# Substitutions in a nanobody against a DUF305 protein

The target was a DUF305 domain-containing protein from Falsirhodobacter sp. alg1.

Target sequence: MLIKKTTLAAVMTVLVASPVVAQSSMEHSGHMQGSMADHMDVMQTMMHSMDHLPSTGNADADFLLMMIPHHQSAIDMAKVELEQGEDPETREMAEKIISAQQDEITGMKAMLDRLGFEAPE

Starting nanobody, numbered sequentially along the chain: QVQLVESGGGLVQAGGSLRLSCAASGFTSDYYVVYWYRQAPGKEREWVAAIGMRRGIPRYADSVKGRFTISRDNAKNTVYLQMNSLKPEDTAVYYCNVIDLSDPDRLKKYWGQGTQVTVSA

Predicted starting complex, target first:
């Protein structure tokens, strides 16, 4: 990208790059780098999943429907740590988080089934 | 079933180079991380390097940074550890360790049999 100082006749219309074009297409992630960007992507995926959840009129079902994607996002963040982390103790914590929250998700899905509601995928 | 085969160990003089391979088979996806560990006689096993097969971001222990390079070949499901500027302190059995991140229910971990590296003064 090279925008000539003297002009800007084709301003920014264009192929531009003031960081703005690339940045605007990735606005949320574009301000984060490295593994922090990956964590933010996990959070975005969680929020997208939550947008599709029904309101059930049952407080127990509402809790379970929200907590399942919440737990899945924590698992996914811990997997980012296993892939990218360099500290063995932090990676061990990530493994413990994955194991515990996978068990909880299984239990929460079983509770939804018993209450007569479909678990999220 | 999943199998890991390390190869490429041997005897080399200080300052020399070796290239280790970890060939993995039996994985159903590329969502796994390969770790290299080493264990010298009378010492605890220590982490050396890691690379995730999907993203390919290498990580290194401080003791080998600048001397060792980890790389991957997804077509062959093989990870390489290029070891340059070897020192007698690098003498150890080197192990390939894989964590499969793709299983939604449990982390699955696999260990190779190890390959001996001996660096003579």
């Amino acid at each position: 990208m090279l925008i000539k100082k003297t002009t800007l006749a084709a301003v920014m219309t264009v192929l531009v790059a003031s960081p703005v074009v690339a940045q605007s297409s990735m606005e949320h992630s574009g301000h984060m780098q490295g593994s922090m960007a990956d964590h933010m992507d996990v959070m975005q995926t969680m929020m997208h999943s939550m947008d599709h959840l029904p309101s059930t009129g049952n407080a127990d079902a509402d809790f379970l429907l929200m907590m399942i994607p919440h737990h899945q996002s924590a698992i996914d963040m811990a997997k980012v740590e296993l892939e990218q982390g360099e500290d063995p103790e932090t990676r061990e914590m990530a493994e413990k988080i994955i194991s515990a929250q996978q068990d909880e998700i299984t239990g929460m899905k079983a509770m939804l089934d018993r209450l007569g509601f479909e678990a999220p995928e | 079933q999943v199998q890991l085969v390390e190869s490429g160990g041997g005897l080399v003089q200080a300052g020399g180079s070796l290239r280790l391979s970890c060939a993995a088979s039996g994985f159903t996806s590329d969502y796994y991380v390969v770790y290299w560990y080493r264990q010298a006689p009378g010492k605890e096993r220590e982490w050396v390097a890691a690379i995730g097969m999907r993203r390919g971001i290498p990580r290194y222990a401080d003791s080998v940074k600048g001397r060792f390079t980890i790389s991957r070949d997804n077509a062959k499901n093989t990870v390489y550890l290029q070891m340059n500027s070897l020192k007698p302190e690098d003498t150890a059995v080197y192990y390939c360790n894989v964590i499969d991140l793709s299983d939604p229910d449990r982390l699955k971990k696999y260990w190779g049999q190890g390959t001996q590296v001996t660096v003579s003064a």

All structures and effects on binding were inferred from computational predictions, not measured.

## CDR2 and CDR3 on the target's helices

The R59P+D103R variant was predicted to bind more weakly than the template (the best design so far, initially the starting nanobody). In CDR2, R59 had hydrogen-bonded to the backbone of target Q84 and packed against Q84 and E86, while D103 in CDR3 only grazed target K79 and Q102. The variant could not be placed reliably. Proline cannot reproduce arginine's reach or hydrogen bonding, making R59P the likelier cause, though it was not tested alone.

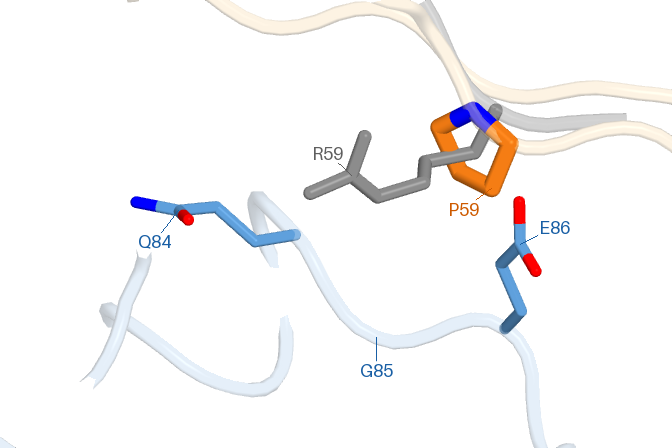
R59P near target Q84, G85 and E86, overlaid on the template's pose, with the old side chain gray, the new one orange and target residues blue. The close-ups each come from a single predicted structure, whose polar contacts are dashed; a bond that most other predictions lack is treated as absent in the text.

With L107D in CDR3, modelled binding got worse. Leucine had rested against target L82, E95 and I98, and no dependable pose emerged with aspartate. A negative charge presumably suited neither the two hydrophobic residues nor the acidic E95.

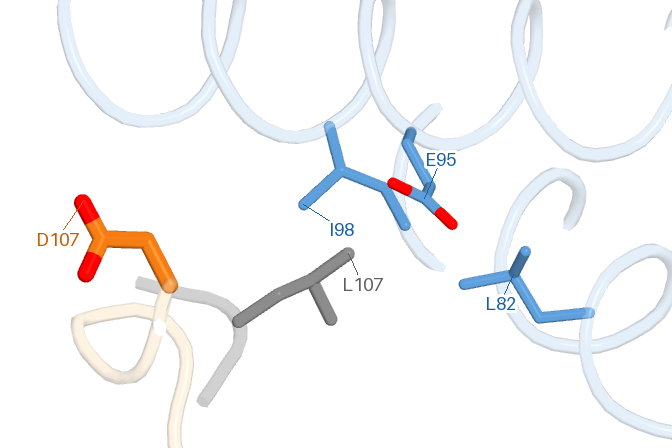
L107D near target L82, E95 and I98, overlaid on the template's pose.

The binder with L101I, also in CDR3, was expected to bind less avidly than the template. L101 had packed against target K79 and L82 and hydrogen-bonded to K79 through its own backbone. The variant's placement was uncertain. Isoleucine is similarly hydrophobic but branches closer to the backbone, so shape may have mattered here.

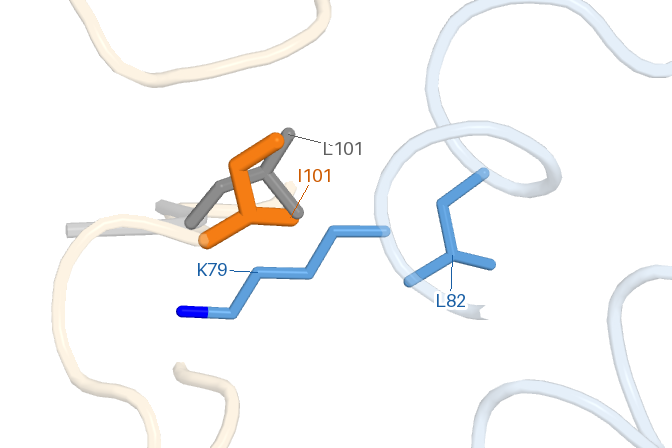
L101I near target K79 and L82, overlaid on the template's pose.

For the CDR2 variant I57Y, predicted binding deteriorated. I57 had lain against target Q84, and the tyrosine variant found no convincing pose. The larger ring may have been hard to accommodate there.

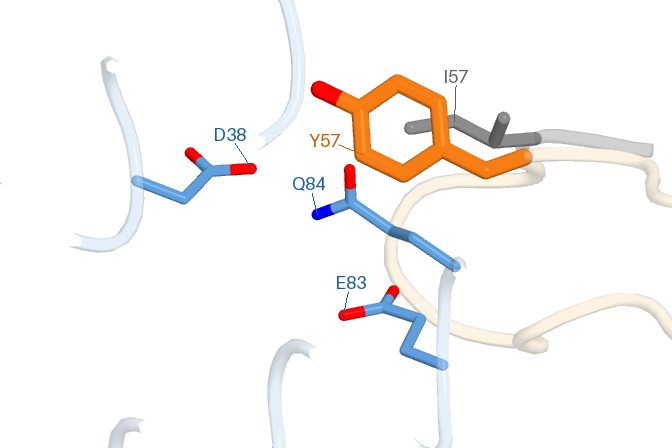
I57Y with target D38, E83 and Q84.

The binder bearing L101Q was modelled as sticking less well than the template, and its position was unresolved. Glutamine offered a polar amide where leucine had met target L82 and K79. Together with the isoleucine result, this suggested that the site favored both leucine's shape and its nonpolar surface.

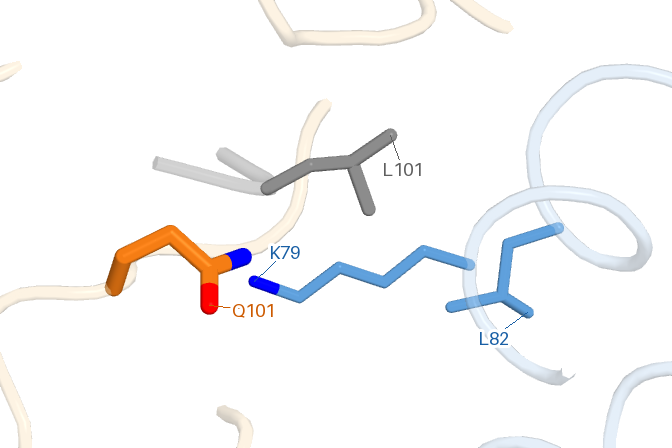
L101Q near target K79 and L82, overlaid on the template's pose.

## The rim of the interface

Against the template, D105S+R106H was predicted to leave binding about the same. Both CDR3 positions only brushed target Q102, before and after, so their charges apparently contributed little as a pair. Elsewhere, binder Y31 lost its packing against target K79. The template was kept.

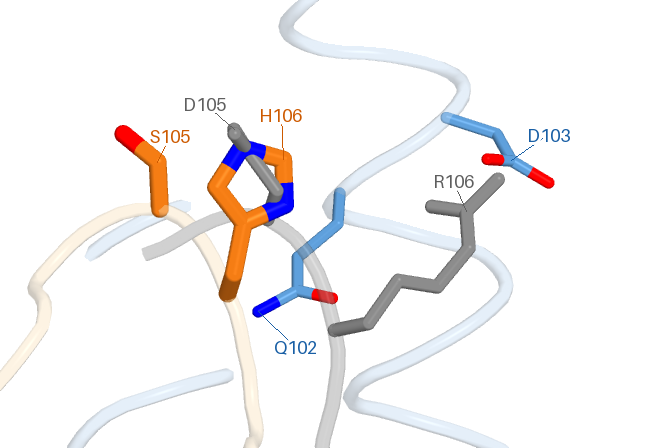
D105S+R106H with target Q102 and D103.

All told, the CDR1 variant Y31S was computed to bind more weakly. The tyrosine had leaned on target K79, and the serine variant had no trustworthy pose. Contacts alone did not explain this, since the preceding variant had lost the same packing without a clear penalty. The ring may also have supported the nanobody's own loops.

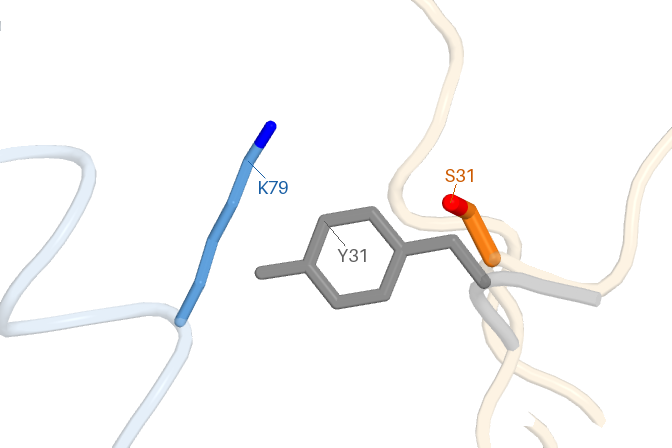
Y31S with target K79.

When it came to R54Y+R106K, predicted binding worsened. R54 in CDR2 had only skimmed target E83, as R106 had target Q102, and the variant could not be positioned with confidence. Removing a positive charge near E83 was a possible cause, but such faint contacts settled little.

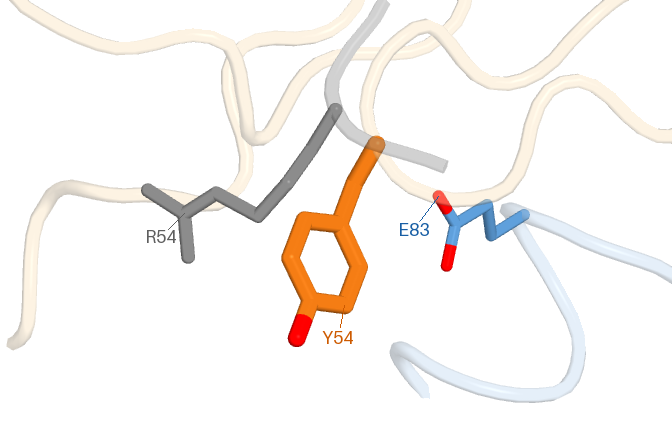
R54Y with target E83.

The binder with D105L+R106G was expected to bind more avidly, and it became the template. L105 just touched target Q102, as aspartate had, while G106 made no persistent contact, so direct contacts did not account for the gain. Leucine's nonpolar surface or glycine's backbone freedom might have helped CDR3 settle, but neither substitution was isolated.

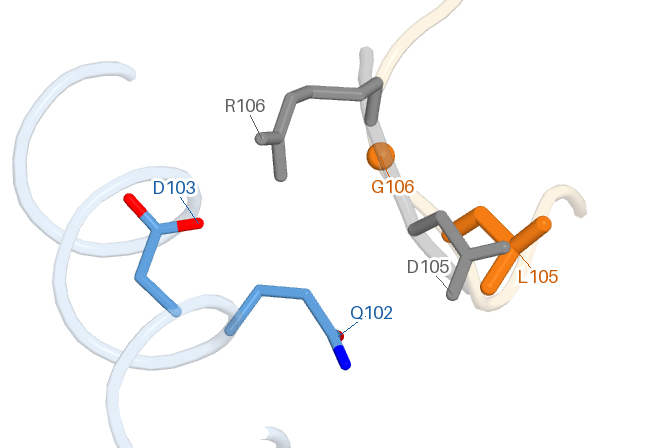
D105L+R106G with target Q102 and D103.

## Around target K79, E83 and E95

For the L107I variant, modelled binding improved, and the substitution was carried forward. Isoleucine packed against the same target residues as leucine: L82, E95 and I98. The differences lay nearby, where the backbones of binder D103 and G106 gained hydrogen bonds to target K79, and that of P104 gained one to target Q72. Branching near the backbone, unfavorable at position 101, may here have positioned the loop while preserving hydrophobic packing.

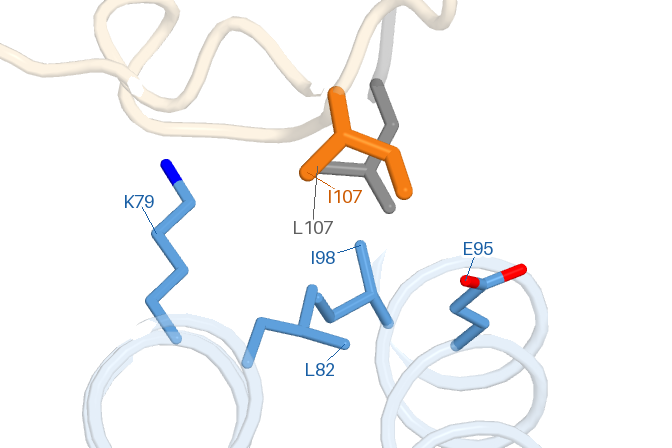
L107I with target K79, L82, E95 and I98.

The binder bearing R54K+L101T was predicted to stick far less well than the template. K54 lost arginine's faint touch on target E83. T101 still packed against target K79 and L82 and added packing and a hydrogen bond with E83, but lacked leucine's backbone bond to K79.

The pose also shifted. Binder V33 gained contacts with target Q84, G85 and E86, while Y35 lost its bond to the target L82 backbone and framework W47 left target E86 and R91. The new contacts evidently did not compensate. This fitted a preference for leucine at 101, although R54K may have contributed.

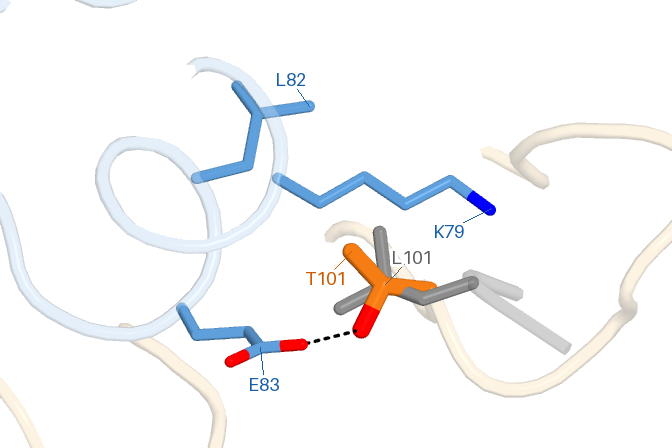
L101T with target K79, L82 and E83.

Against the template, D103R was predicted to leave binding essentially unchanged, and it was not adopted. Either residue bonded to target K79 through its backbone, which may explain why reversing the charge mattered so little. Binder R59 and L101 gained packing against target G85 and E83, respectively, while binder K109 lost packing against target E95. This tolerance, albeit in a newer template, cast further suspicion on proline in R59P+D103R.

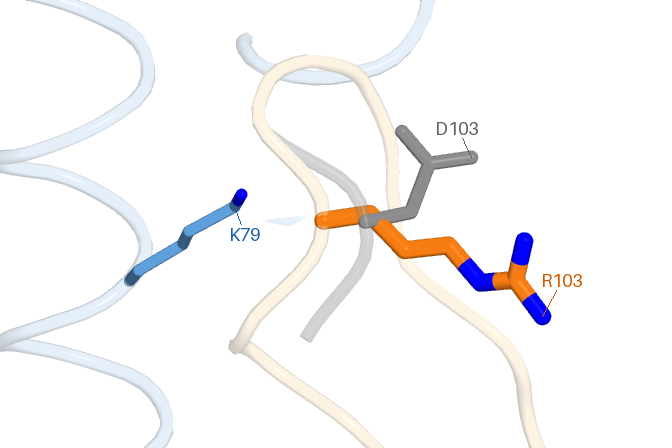
D103R with target K79.

Overall, the R55Q+K109R variant was computed to bind far more weakly. In CDR2, Q55 kept the packing against target E83 and added a hydrogen bond to target Q84, but arginine's salt bridge to target D38 was gone. In CDR3, R109 preserved lysine's salt bridge to target E95 without its packing. The pose moved, and binder L101 came off target L82. Losing the D38 bridge was a plausible cause, though the substitutions were not separated.

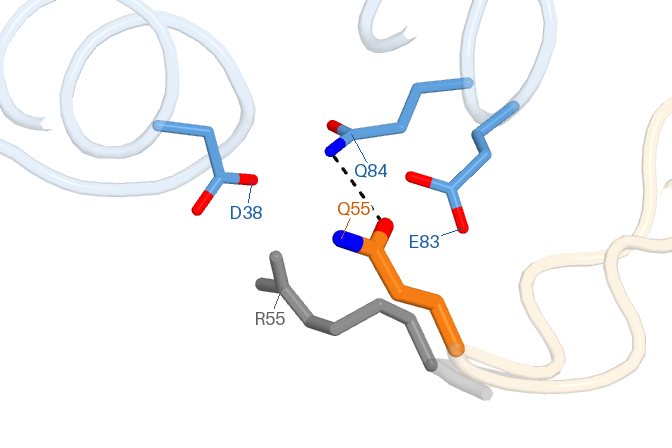
R55Q with target D38, E83 and Q84.

With I107Q, predicted binding got much worse, and no reliable pose remained. Isoleucine had covered target L82, E95 and I98. Since neutral glutamine fared poorly, as charged aspartate had, the likely requirement was a hydrophobic side chain, beyond simply avoiding a negative charge.

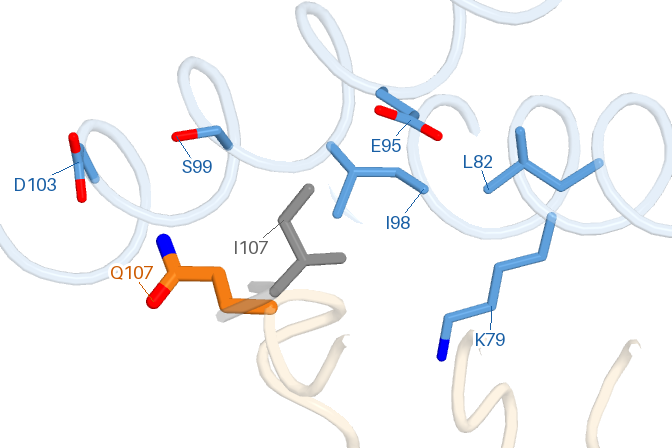
I107Q with target K79, L82, E95, I98, S99 and D103.

## The CDR3 tip and neighboring positions

The binder with P104K was expected to bind more avidly, and it became the template. Proline had contributed only a backbone hydrogen bond to target Q72. Lysine retained it, added one to target K79, packed against target Q72 and E121, and formed a salt bridge with E121, the chain's last residue. Binder R54 also gained a salt bridge to target E83. A long, positive side chain seemed well suited to reaching E121, and removing proline's constraint may have helped too.

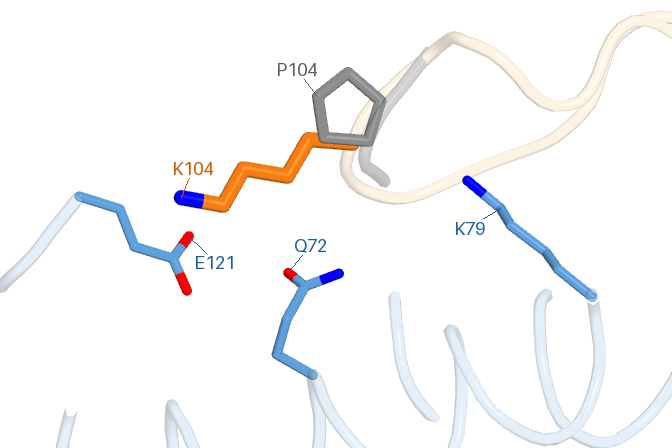
P104K with target Q72, K79 and E121.

For the D103Q variant, modelled binding stayed about level, so the template stood. Glutamine maintained the backbone bond to target K79. Binder L101 gained packing against target E83, while K104 lost its backbone bond to K79. Acidic, basic and neutral residues had now performed similarly at 103, consistent with a position that worked through its main chain.

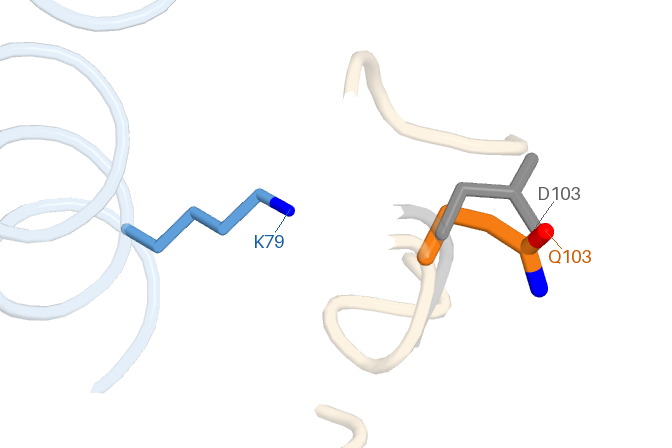
D103Q with target K79.

The binder bearing Y35K+R54V was predicted to stick far less well, with no credible pose. Y35 in CDR1 had hydrogen-bonded to the backbone of target L82 and packed against target R91, while R54 had paired with target E83. Lysine would bring a positive charge near R91, and valine cannot form a salt bridge. Either change, or both, could have been responsible.

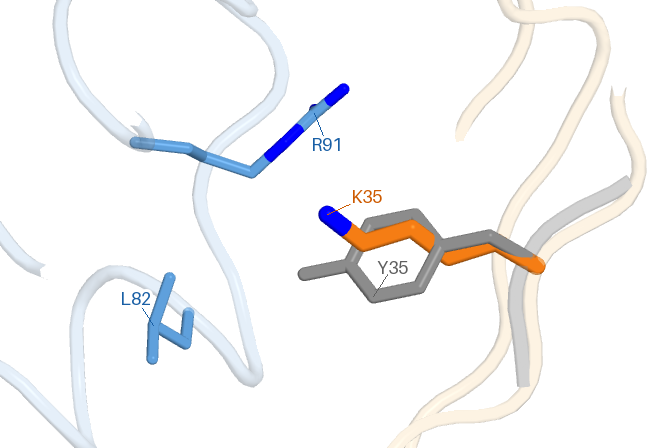
Y35K near target L82 and R91, overlaid on the template's pose.

Against the template, I99R+L105Y in CDR3 was predicted to make a far poorer binder. I99 had barely reached target L82 and E95; arginine formed a salt bridge with E95 but sat close to the like-charged target R91. Binder L105 by now packed against target Q102 and I105. Tyrosine kept those contacts, added packing on target Q72, and hydrogen-bonded to target K109 and the target E121 backbone. Meanwhile, framework Y60 lost its backbone bond to target E86. Repulsion or strain from the bulkier residues may have outweighed the added contacts.

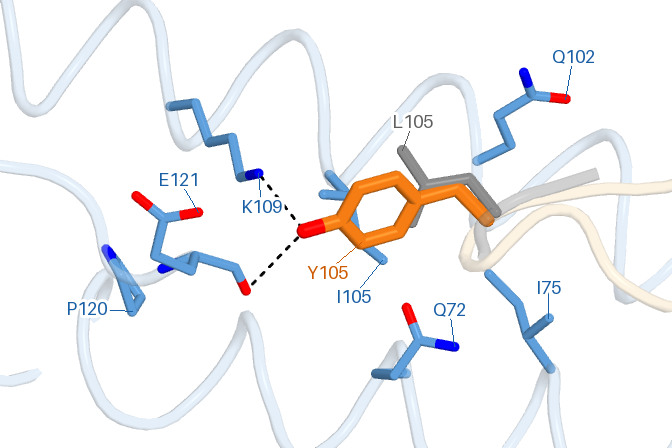
L105Y with target Q72, I75, Q102, I105, K109, P120 and E121.

## The whole interface

The best design carried P104K+D105L+R106G+L107I, all in CDR3. It was predicted to bind far better than the starting nanobody, with moderate confidence in the modelled interface.

Final sequence: QVQLVESGGGLVQAGGSLRLSCAASGFTSDYYVVYWYRQAPGKEREWVAAIGMRRGIPRYADSVKGRFTISRDNAKNTVYLQMNSLKPEDTAVYYCNVIDLSDKLGIKKYWGQGTQVTVSA

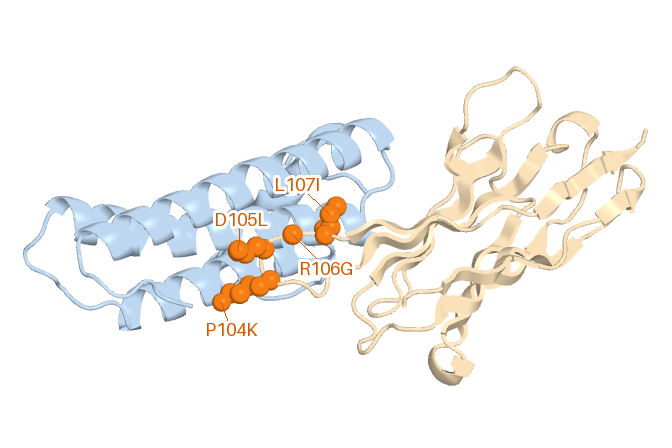
The final complex, with the target pale blue, the binder pale orange and the side chains that differ from the start as orange spheres.

## What the target wants from a binder

The predictions favored hydrophobic side chains around target L82, with specific shapes: leucine at binder position 101 and isoleucine at 107. They also favored a CDR3 backbone that hydrogen-bonded to target K79 and Q72, with lysine at 104 reaching target E121. Leucine at 105 and glycine at 106 were favored as a pair, whereas position 103 tolerated varied polar side chains.

The best model paired binder R54, R55, K65 and K109 with target E83, D38, E86 and E95, respectively. Binder Y35, W47, I57, R59 and Y60 held the stretch from target L82 to R91. These are sensible to preserve, as is Y31, though most were changed only in pairs or never tested.

The predictions argued against polar residues at 101 or 107, isoleucine at 101, tyrosine at 57 and serine at 31. More tentatively, they disfavored proline at 59 and new positive charges near target R91. Extra contacts did not ensure better predicted binding when established ones were displaced.